Refining an antibody against a Lactococcus transcriptional regulator

The starting design was an antibody Fv lying across helices and loops of a helix-turn-helix transcriptional regulator from Lactococcus.

Target: MHKNRLKEIRLEKGLTQKQLAQSLEVSPQMVLSWEKGLRNPKESTLEKIANALDVPVDYLTGKIYQIDLTVYEPSEDDIRAVKELIDNYFKKRKK

Starting design: VH: QVQLVQSGAEVKKPGESVKVSCKASGYGVTTRQMHWVRQAPGQGLEWMGWIIINGGFPQYNEKFKGRVTITADKSTSTAYMELSSLRSEDTAVYYCARSEVGLAYWGQGTTVTVSS VL: DIQMTQSPSSLSASVGDRVTITCKASQNVGIYLAWYQQKPGKAPKLLISSIIRFQSGVPSRFSGSGSGTDFTLTISSLQPEDFATYFCQQSFGNTYTFGQGTKVEIK

Backbone model:
């Protein structure tokens, strides 16, 4: 997780470390250690953090993956359709 | 599948309280935000608050703070919203909704009618 | 409190029309903006979250745009099933606020 990313998002959502910790059933010290980068939550824990904050996991982690579509000369509608296919694939994978 | 099933319709008198339940089933239901949203007849949506069932810590709309209590029972995956000191303007459909980056899953709604 | 103001409050349109609904926040809400569709007698349905993220099963004719305080929902070619009320919603901070709604009616 990117340095200070969790802290930024927690503050944007108006939660204290204690409130977030309570929602996740962890100690406030654990939340502090994540925010400072002293401990790195595993993927399943990152999902729980993102769920508690109601943000996309990729927004929380700051990971960006890009697919270059320019060779296909896509229309605006084509881009939207491809994005829907991508979203559906990952929703099915999580279910 | 995620499903949210709410308790049945209620008819109340002014000054009474109502407690609406929302039983959640499916993956991840106890670790995501469960929201309460109401809609008076012919009106828009009004956010009331949220809770995470496992965490038990609610957040409230200040408009309702003092009259609304949001709780959860983690053993039954059920959230509750209790509204006290009811008034006629509290007549509305009350929804629970579970977040998944936005309020993606909604209960069927519970009609609460407050009349003399 | 963050106020969410939608424009217009209602509109009449024909099948095939391009429809644009705007939502203005009283302060910057970052990416924390969602759009909902509601048909009479039904619970709201989430269309778009985080300004642009489509929900599964939402037709490609719906698109979201905007940033900060000014946001737009566009229906590129209105279909008969799109006659409904649309709400924006912010989720910045520890409170959530809906816009007042925009009713889209058949002309």
């Amino acid at each position: 997780m990117h340095k200070n990313r969790l802290k930024e998002i927690r503050l944007e959502k108006g939660l204290t470390q204690k409130q977030l910790a309570q929602s996740l059933e962890v100690s406030p010290q654990m939340v502090l250690s994540w925010e400072k980068g002293l401990r790195n939550p595993k993927e399943s824990t990152l999902e729980k953090i993102a769920n508690a904050l109601d943000v996309p996991v990729d927004y929380l982690t700051g990971k960006i993956y890009q697919i270059d579509l320019t060779v296909y000369e896509p229309s605006e509608d084509d881009i939207r359709a491809v994005k829907e296919l991508i979203d559906n694939y990952f929703k099915k994978r999580k279910k | 599948q995620v499903q949210l099933v709410q308790s049945g319709a209620e008819v109340k008198k002014p000054g009474e309280s109502v407690k609406v339940s929302c039983k959640a089933s499916g993956y991840g239901v106890t670790t995501r935000q469960m929201h309460w949203v109401r809609q008076a007849p012919g009106q828009g949506l009004e956010w009331m608050g949220w809770i995470i069932i496992n965490g038990g810590f609610p957040q409230y709309n200040e408009k309702f703070k003092g009259r609304v209590t949001i709780t959860a029972d983690k053993s039954t995956s059920t959230a509750y919203m209790e509204l006290s000191s009811l008034r006629s303007e509290d007549t509305a459909v009350y929804y629970c909704a579970r977040s998944e980056v936005g309020l993606a899953y909604w209960g069927q709604g519970t009609t609460v009618t407050v009349s003399s | 409190d963050i106020q969410m103001t939608q424009s217009p409050s209602s509109l009449s349109a024909s099948v095939g029309d391009r429809v644009t609904i705007t939502c203005k926040a009283s302060q910057n809400v970052g990416i924390y903006l969602a759009w909902y569709q509601q048909k009479p007698g039904k619970a709201p349905k989430l269309l778009i979250s985080s300004i642009i993220r489509f929900q599964s099963g939402v037709p490609s004719r719906f698109s979201g745009s905007g940033s900060g305080t000014d946001f737009t929902l566009t229906i590129s070619s209105l279909q008969p099933e799109d006659f409904a009320t649309y709400f924006c919603q912010q989720s910045f901070g520890n409170t959530y606020t809906f816009g007042q709604g925009t009713k889209v009616e058949i002309k």

All structures and binding effects were computed, and none was tested experimentally. Numbering runs sequentially along each chain, and residues without a heavy-chain or light-chain label belong to the target.

The heavy chain covered Gln19, Gln22, Glu25, Asn51 and Ala52, while the light chain met Glu12, Lys13 and Tyr59. Both reached Asp54, Val55 and Pro56, with heavy-chain Ser99 among several residues hydrogen-bonding to Asp54.

Step 1 paired heavy-chain V101N with light-chain Y32G. The valine had touched Val55 and Pro56; the tyrosine had hydrogen-bonded to Glu12 and rested against Lys13 and Val55. The variant's predicted binding underperformed the baseline, the best design so far. Glycine made no lasting contact, asparagine gave up Val55, and the antibody shifted, probably for lack of nonpolar packing.

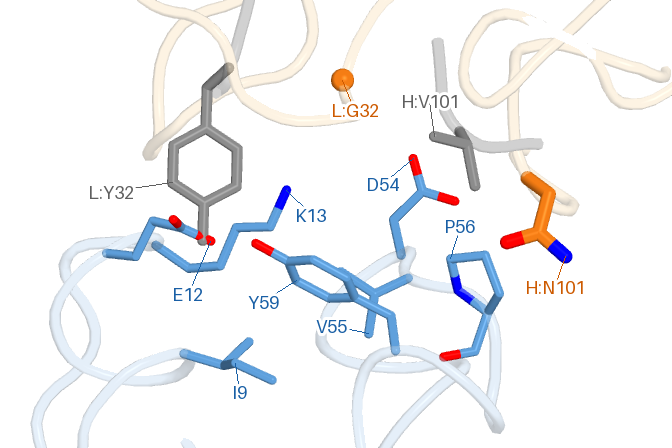
Heavy-chain V101N and light-chain Y32G near Glu12, Val55 and Pro56, with old side chains gray, new ones orange and target residues blue. Throughout, dashed lines are the polar contacts of just the one model drawn; the text follows the consensus of the predictions, so the two can differ.

Step 2 combined heavy-chain G56F and G102P with light-chain S56D and F92Y. The glycines had respectively grazed Gln22 and bonded to Asp54, the serine was free, and the phenylalanine touched Glu12. Computationally, this variant bound less favorably than the baseline. Tyrosine kept the Glu12 contact, but heavy-chain positions 99 and 102 lost their Asp54 bonds. Proline, which cannot donate a backbone hydrogen bond, was a plausible cause.

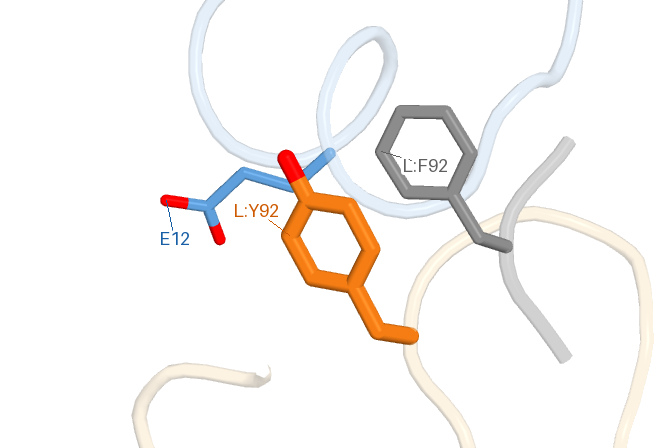
Light-chain F92Y beside Glu12.

Step 3 made heavy-chain R32A, G55S and F57L, at contacts with Asn51, Gln22 and Gln19 respectively, and light-chain Y32E, facing Glu12. The set's predicted standing was far below the baseline. Alanine lost the Asn51 hydrogen bond, and glutamate formed a salt bridge with Lys13 but sat near Glu12. Repulsion between the acids may have compounded the lost packing.

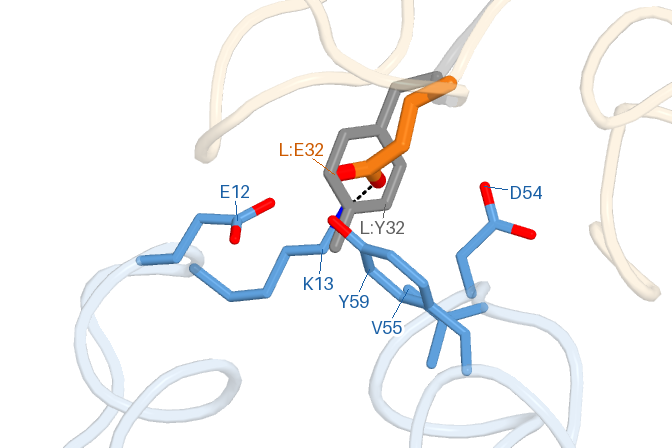
Light-chain Y32E near Glu12 and Lys13, with the old binder laid onto the new pose.

Step 4 introduced heavy-chain N54R and F57Y, where the old residues touched Glu25 and Gln19. The variant's modeled binding paralleled the baseline, which was retained. Arginine lay against Glu25 without a salt bridge, and tyrosine leaned on Gln22, apparently trading one contact for another.

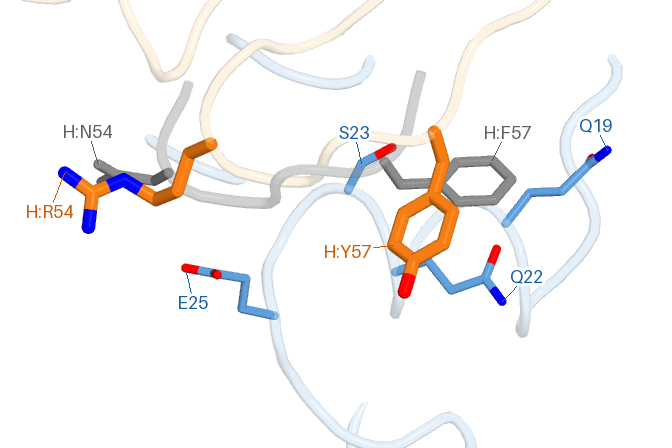
Heavy-chain F57Y and N54R near Gln19, Gln22 and Glu25.

Step 5 joined heavy-chain F57W with light-chain Y32E, replacing the rings against Gln19 and Glu12. Computationally, this variant bound far less favorably than the baseline. Tryptophan kept Gln19, while glutamate engaged Lys13 and Tyr59 but again approached Glu12. Two large losses sharing this swap suggested that an acid suited the site poorly.

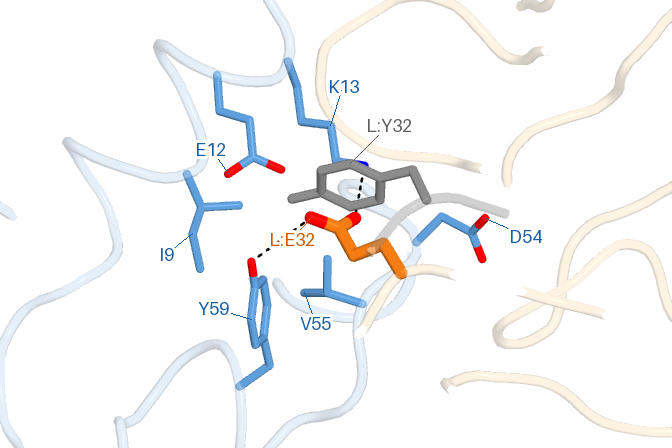
Light-chain Y32E among Glu12, Lys13 and Tyr59.

Step 6 combined heavy-chain Q33I with light-chain S50Y, R53N and G93L. The glutamine and glycine had bonded to the backbones of Ala52 and Glu12; the arginine touched Pro56, which the serine only brushed. In the predictions, this set fell far behind the baseline. Leucine preserved the backbone bond and tyrosine reached Asp54 through Pro56, but the shifted heavy chain lost bonds to Ala52, Asn51 and Gln22. Those losses probably outweighed the gains.

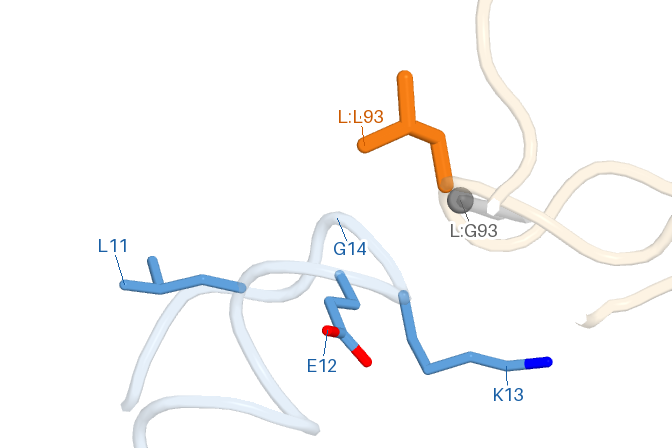
Light-chain G93L near Glu12 and Lys13, with the old binder laid onto the new pose.

Step 7 paired heavy-chain F57Y with light-chain F92K, replacing phenylalanines against Gln19 and Glu12. The variant's expected binding matched the baseline, so neither swap was kept. Tyrosine added a hydrogen bond to Gln19 and contact with Gln22, while lysine scarcely reached Glu12. The effects may have canceled.

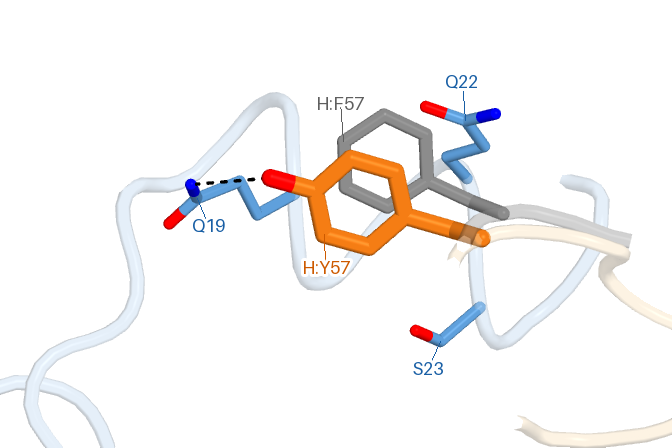
Heavy-chain F57Y beside Gln19 and Gln22.

Step 8 made light-chain F54H and S91W. The phenylalanine had no stable partner, and the serine's backbone bonded to Lys13. Computationally, the pair bound less favorably than the baseline. Histidine reached Lys83 and tryptophan engaged Asp54, but heavy-chain Ser99 and light-chain Tyr96 lost bonds to Asp54 and Lys13, respectively. The large ring may have crowded this polar network.

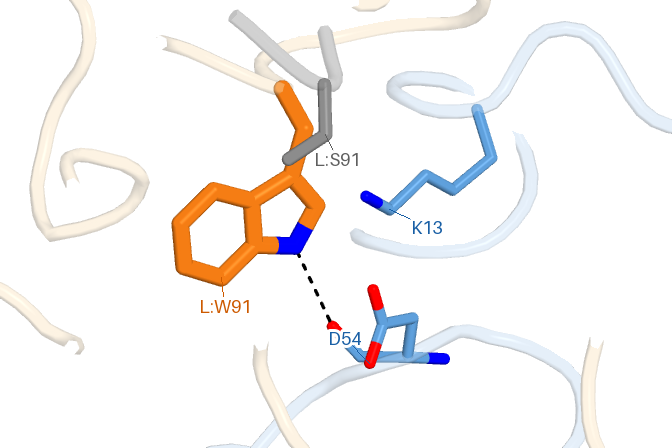
Light-chain S91W near Lys13 and Asp54.

Step 9 combined heavy-chain N54L with light-chain I51L. The asparagine had touched Glu25, and the isoleucine had no steady contact. In predicted standing, this pair outperformed the baseline and replaced it. Heavy-chain Leu54 kept Glu25, while light-chain Leu51 settled onto Val55, Pro56 and Tyr59. The pose shifted, and heavy-chain Thr31 gained a bond to Asn51. Covering the nonpolar patch probably helped, although neither swap was tested alone.

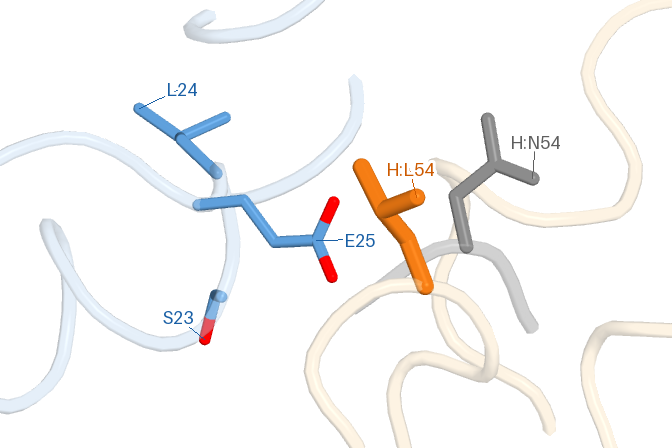
Heavy-chain N54L beside Ser23, Leu24 and Glu25.

Step 10 made heavy-chain T31I and R32P, replacing two partners of Asn51, and light-chain L51A and S91H, at the nonpolar patch and Lys13. The variant's predicted binding fell far short of the new baseline. Histidine retained the backbone bond to Lys13, but the other three positions disengaged. Releasing contacts on both chains likely explained the large drop.

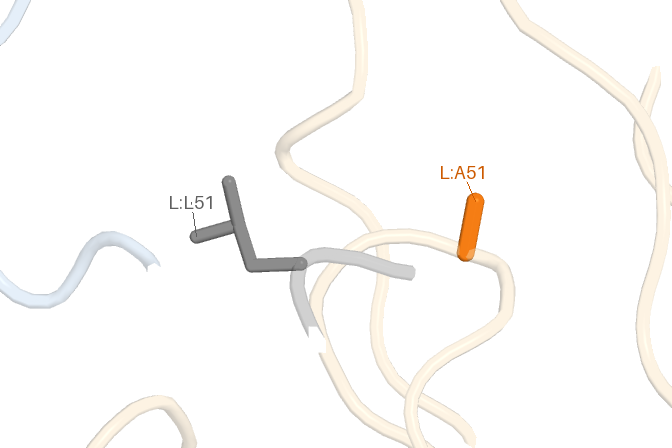
Light-chain L51A, with the old binder laid onto the new pose and no target residue close enough to draw.

Step 11 paired heavy-chain I52H with light-chain L51V. The isoleucine had touched Ser23 and Ala52, and the leucine the nonpolar patch. Computationally, this variant bound less favorably than the baseline. Histidine added a bond to the Ala52 backbone, but valine left the patch and heavy-chain Ser99 lost its Asp54 bond. Valine was probably too short.

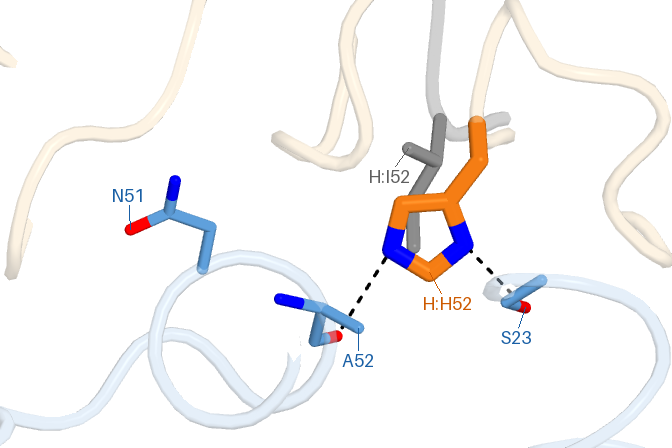
Heavy-chain I52H near Ser23, Asn51 and Ala52.

Step 12 combined heavy-chain R32H and V101A with light-chain G30L and N94A. The arginine had bonded to Asn51, the valine met Asp54 through Pro56, the glycine was free, and the asparagine met Lys13 and Gly14. The set was predicted to outperform the baseline and was carried forward. Histidine held Asn51, both alanines kept their backbone bonds, and leucine added packing against Glu12. Light-chain Tyr96 gained bonds to Lys13 and Asp54. Adding contacts while preserving hydrogen bonds plausibly helped, but no single swap could be credited.

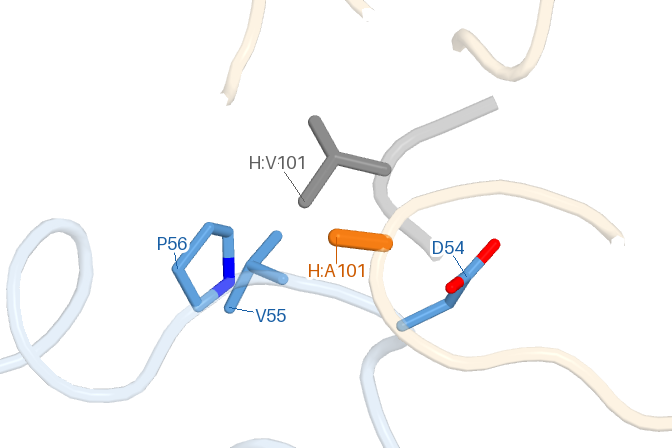
Heavy-chain V101A beside Asp54, Val55 and Pro56.

Step 13 made heavy-chain F57L and A104D. The phenylalanine had rested on Gln19 and Gln22, and the alanine had no lasting contact. The variant's modeled binding paralleled the baseline, which stayed in place. Leucine reached both glutamines and aspartate remained unengaged, suggesting that the ring was dispensable.

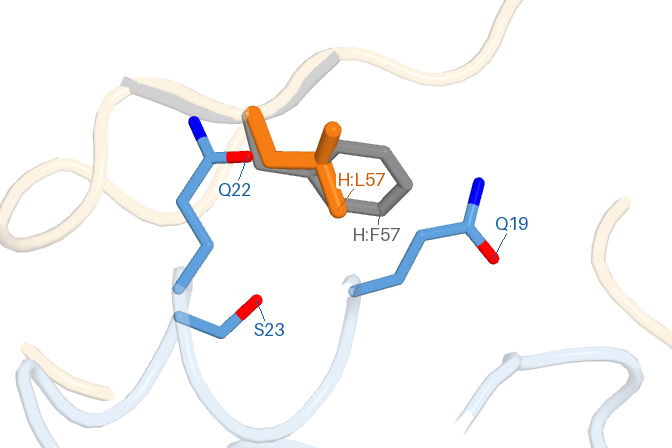
Heavy-chain F57L near Gln19 and Gln22, with the old binder laid onto the new pose.

Step 14 introduced light-chain L51N, I52V, S91Y and F92H. The old residues had respectively covered the nonpolar patch, grazed Pro56, bonded to Lys13 and touched Glu12. Computationally, this variant bound less favorably than the baseline. Asparagine exchanged the patch for a backbone bond to Lys83, and histidine hardly met Glu12. Lost hydrophobic packing was again a likely contributor.

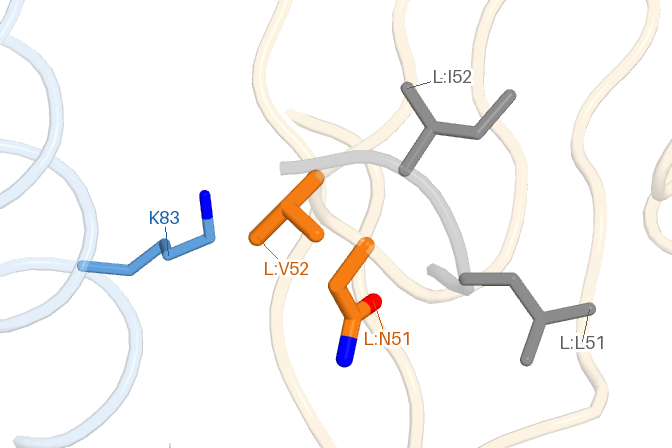
Light-chain L51N and I52V near Lys83, with the old binder laid onto the new pose.

Step 15 paired heavy-chain F57L, at Gln19 and Gln22, with light-chain Y96R, where tyrosine bonded to Lys13 and Asp54. In predicted standing, the pair matched the baseline and was not adopted. Leucine kept its contacts, while arginine lost both bonds and placed positive charge near Lys13. New hydrogen bonds elsewhere may have compensated, but the contacts did not clearly explain this tolerance.

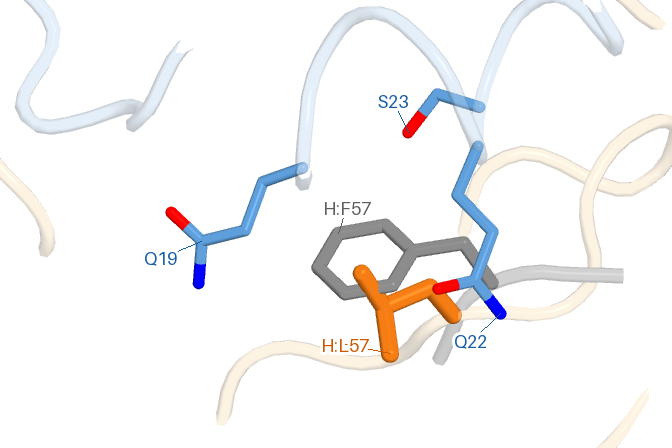
Heavy-chain F57L beside Gln19, Gln22 and Ser23.

The best design came from step 12 and carried heavy-chain R32H, N54L and V101A with light-chain G30L, I51L and N94A. Its predicted binding was far better than that of the starting design, and its interface was modeled with confidence.

Final design: VH: QVQLVQSGAEVKKPGESVKVSCKASGYGVTTHQMHWVRQAPGQGLEWMGWIIILGGFPQYNEKFKGRVTITADKSTSTAYMELSSLRSEDTAVYYCARSEAGLAYWGQGTTVTVSS VL: DIQMTQSPSSLSASVGDRVTITCKASQNVLIYLAWYQQKPGKAPKLLISSLIRFQSGVPSRFSGSGSGTDFTLTISSLQPEDFATYFCQQSFGATYTFGQGTKVEIK

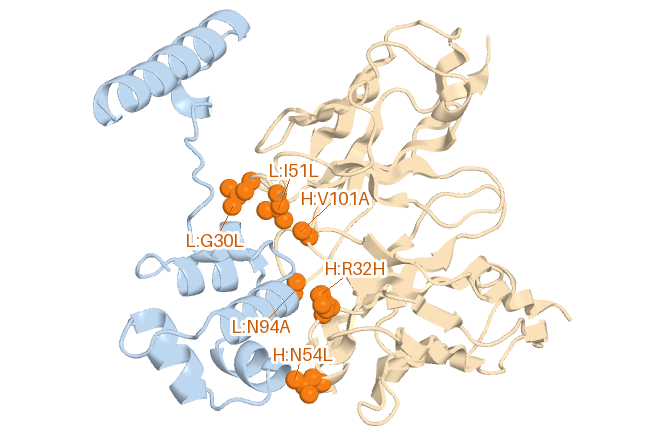
The final complex, with the target pale blue, the binder pale orange and side chains changed from the start as orange spheres.

Because swaps always came in groups, the preferences at single positions remained inferences. The predictions favored light-chain Leu51 over Val55, Pro56 and Tyr59, light-chain Tyr32 and Leu30 against Glu12, and heavy-chain Leu54 against Leu24 and Glu25. They also favored a hydrogen-bonding side chain at heavy-chain position 32 for Asn51, and small residues at heavy-chain positions 99, 101 and 102 around Asp54. Heavy-chain position 57 accepted phenylalanine, tyrosine or leucine.

Designs were predicted to fare better when they avoided glutamate or glycine at light-chain position 32, shorter or polar replacements for light-chain Leu51, rings at light-chain position 91, and proline at heavy-chain positions 32 and 102. Every variant that lost the hydrogen bond between heavy-chain Ser99 and Asp54 was predicted to bind less well.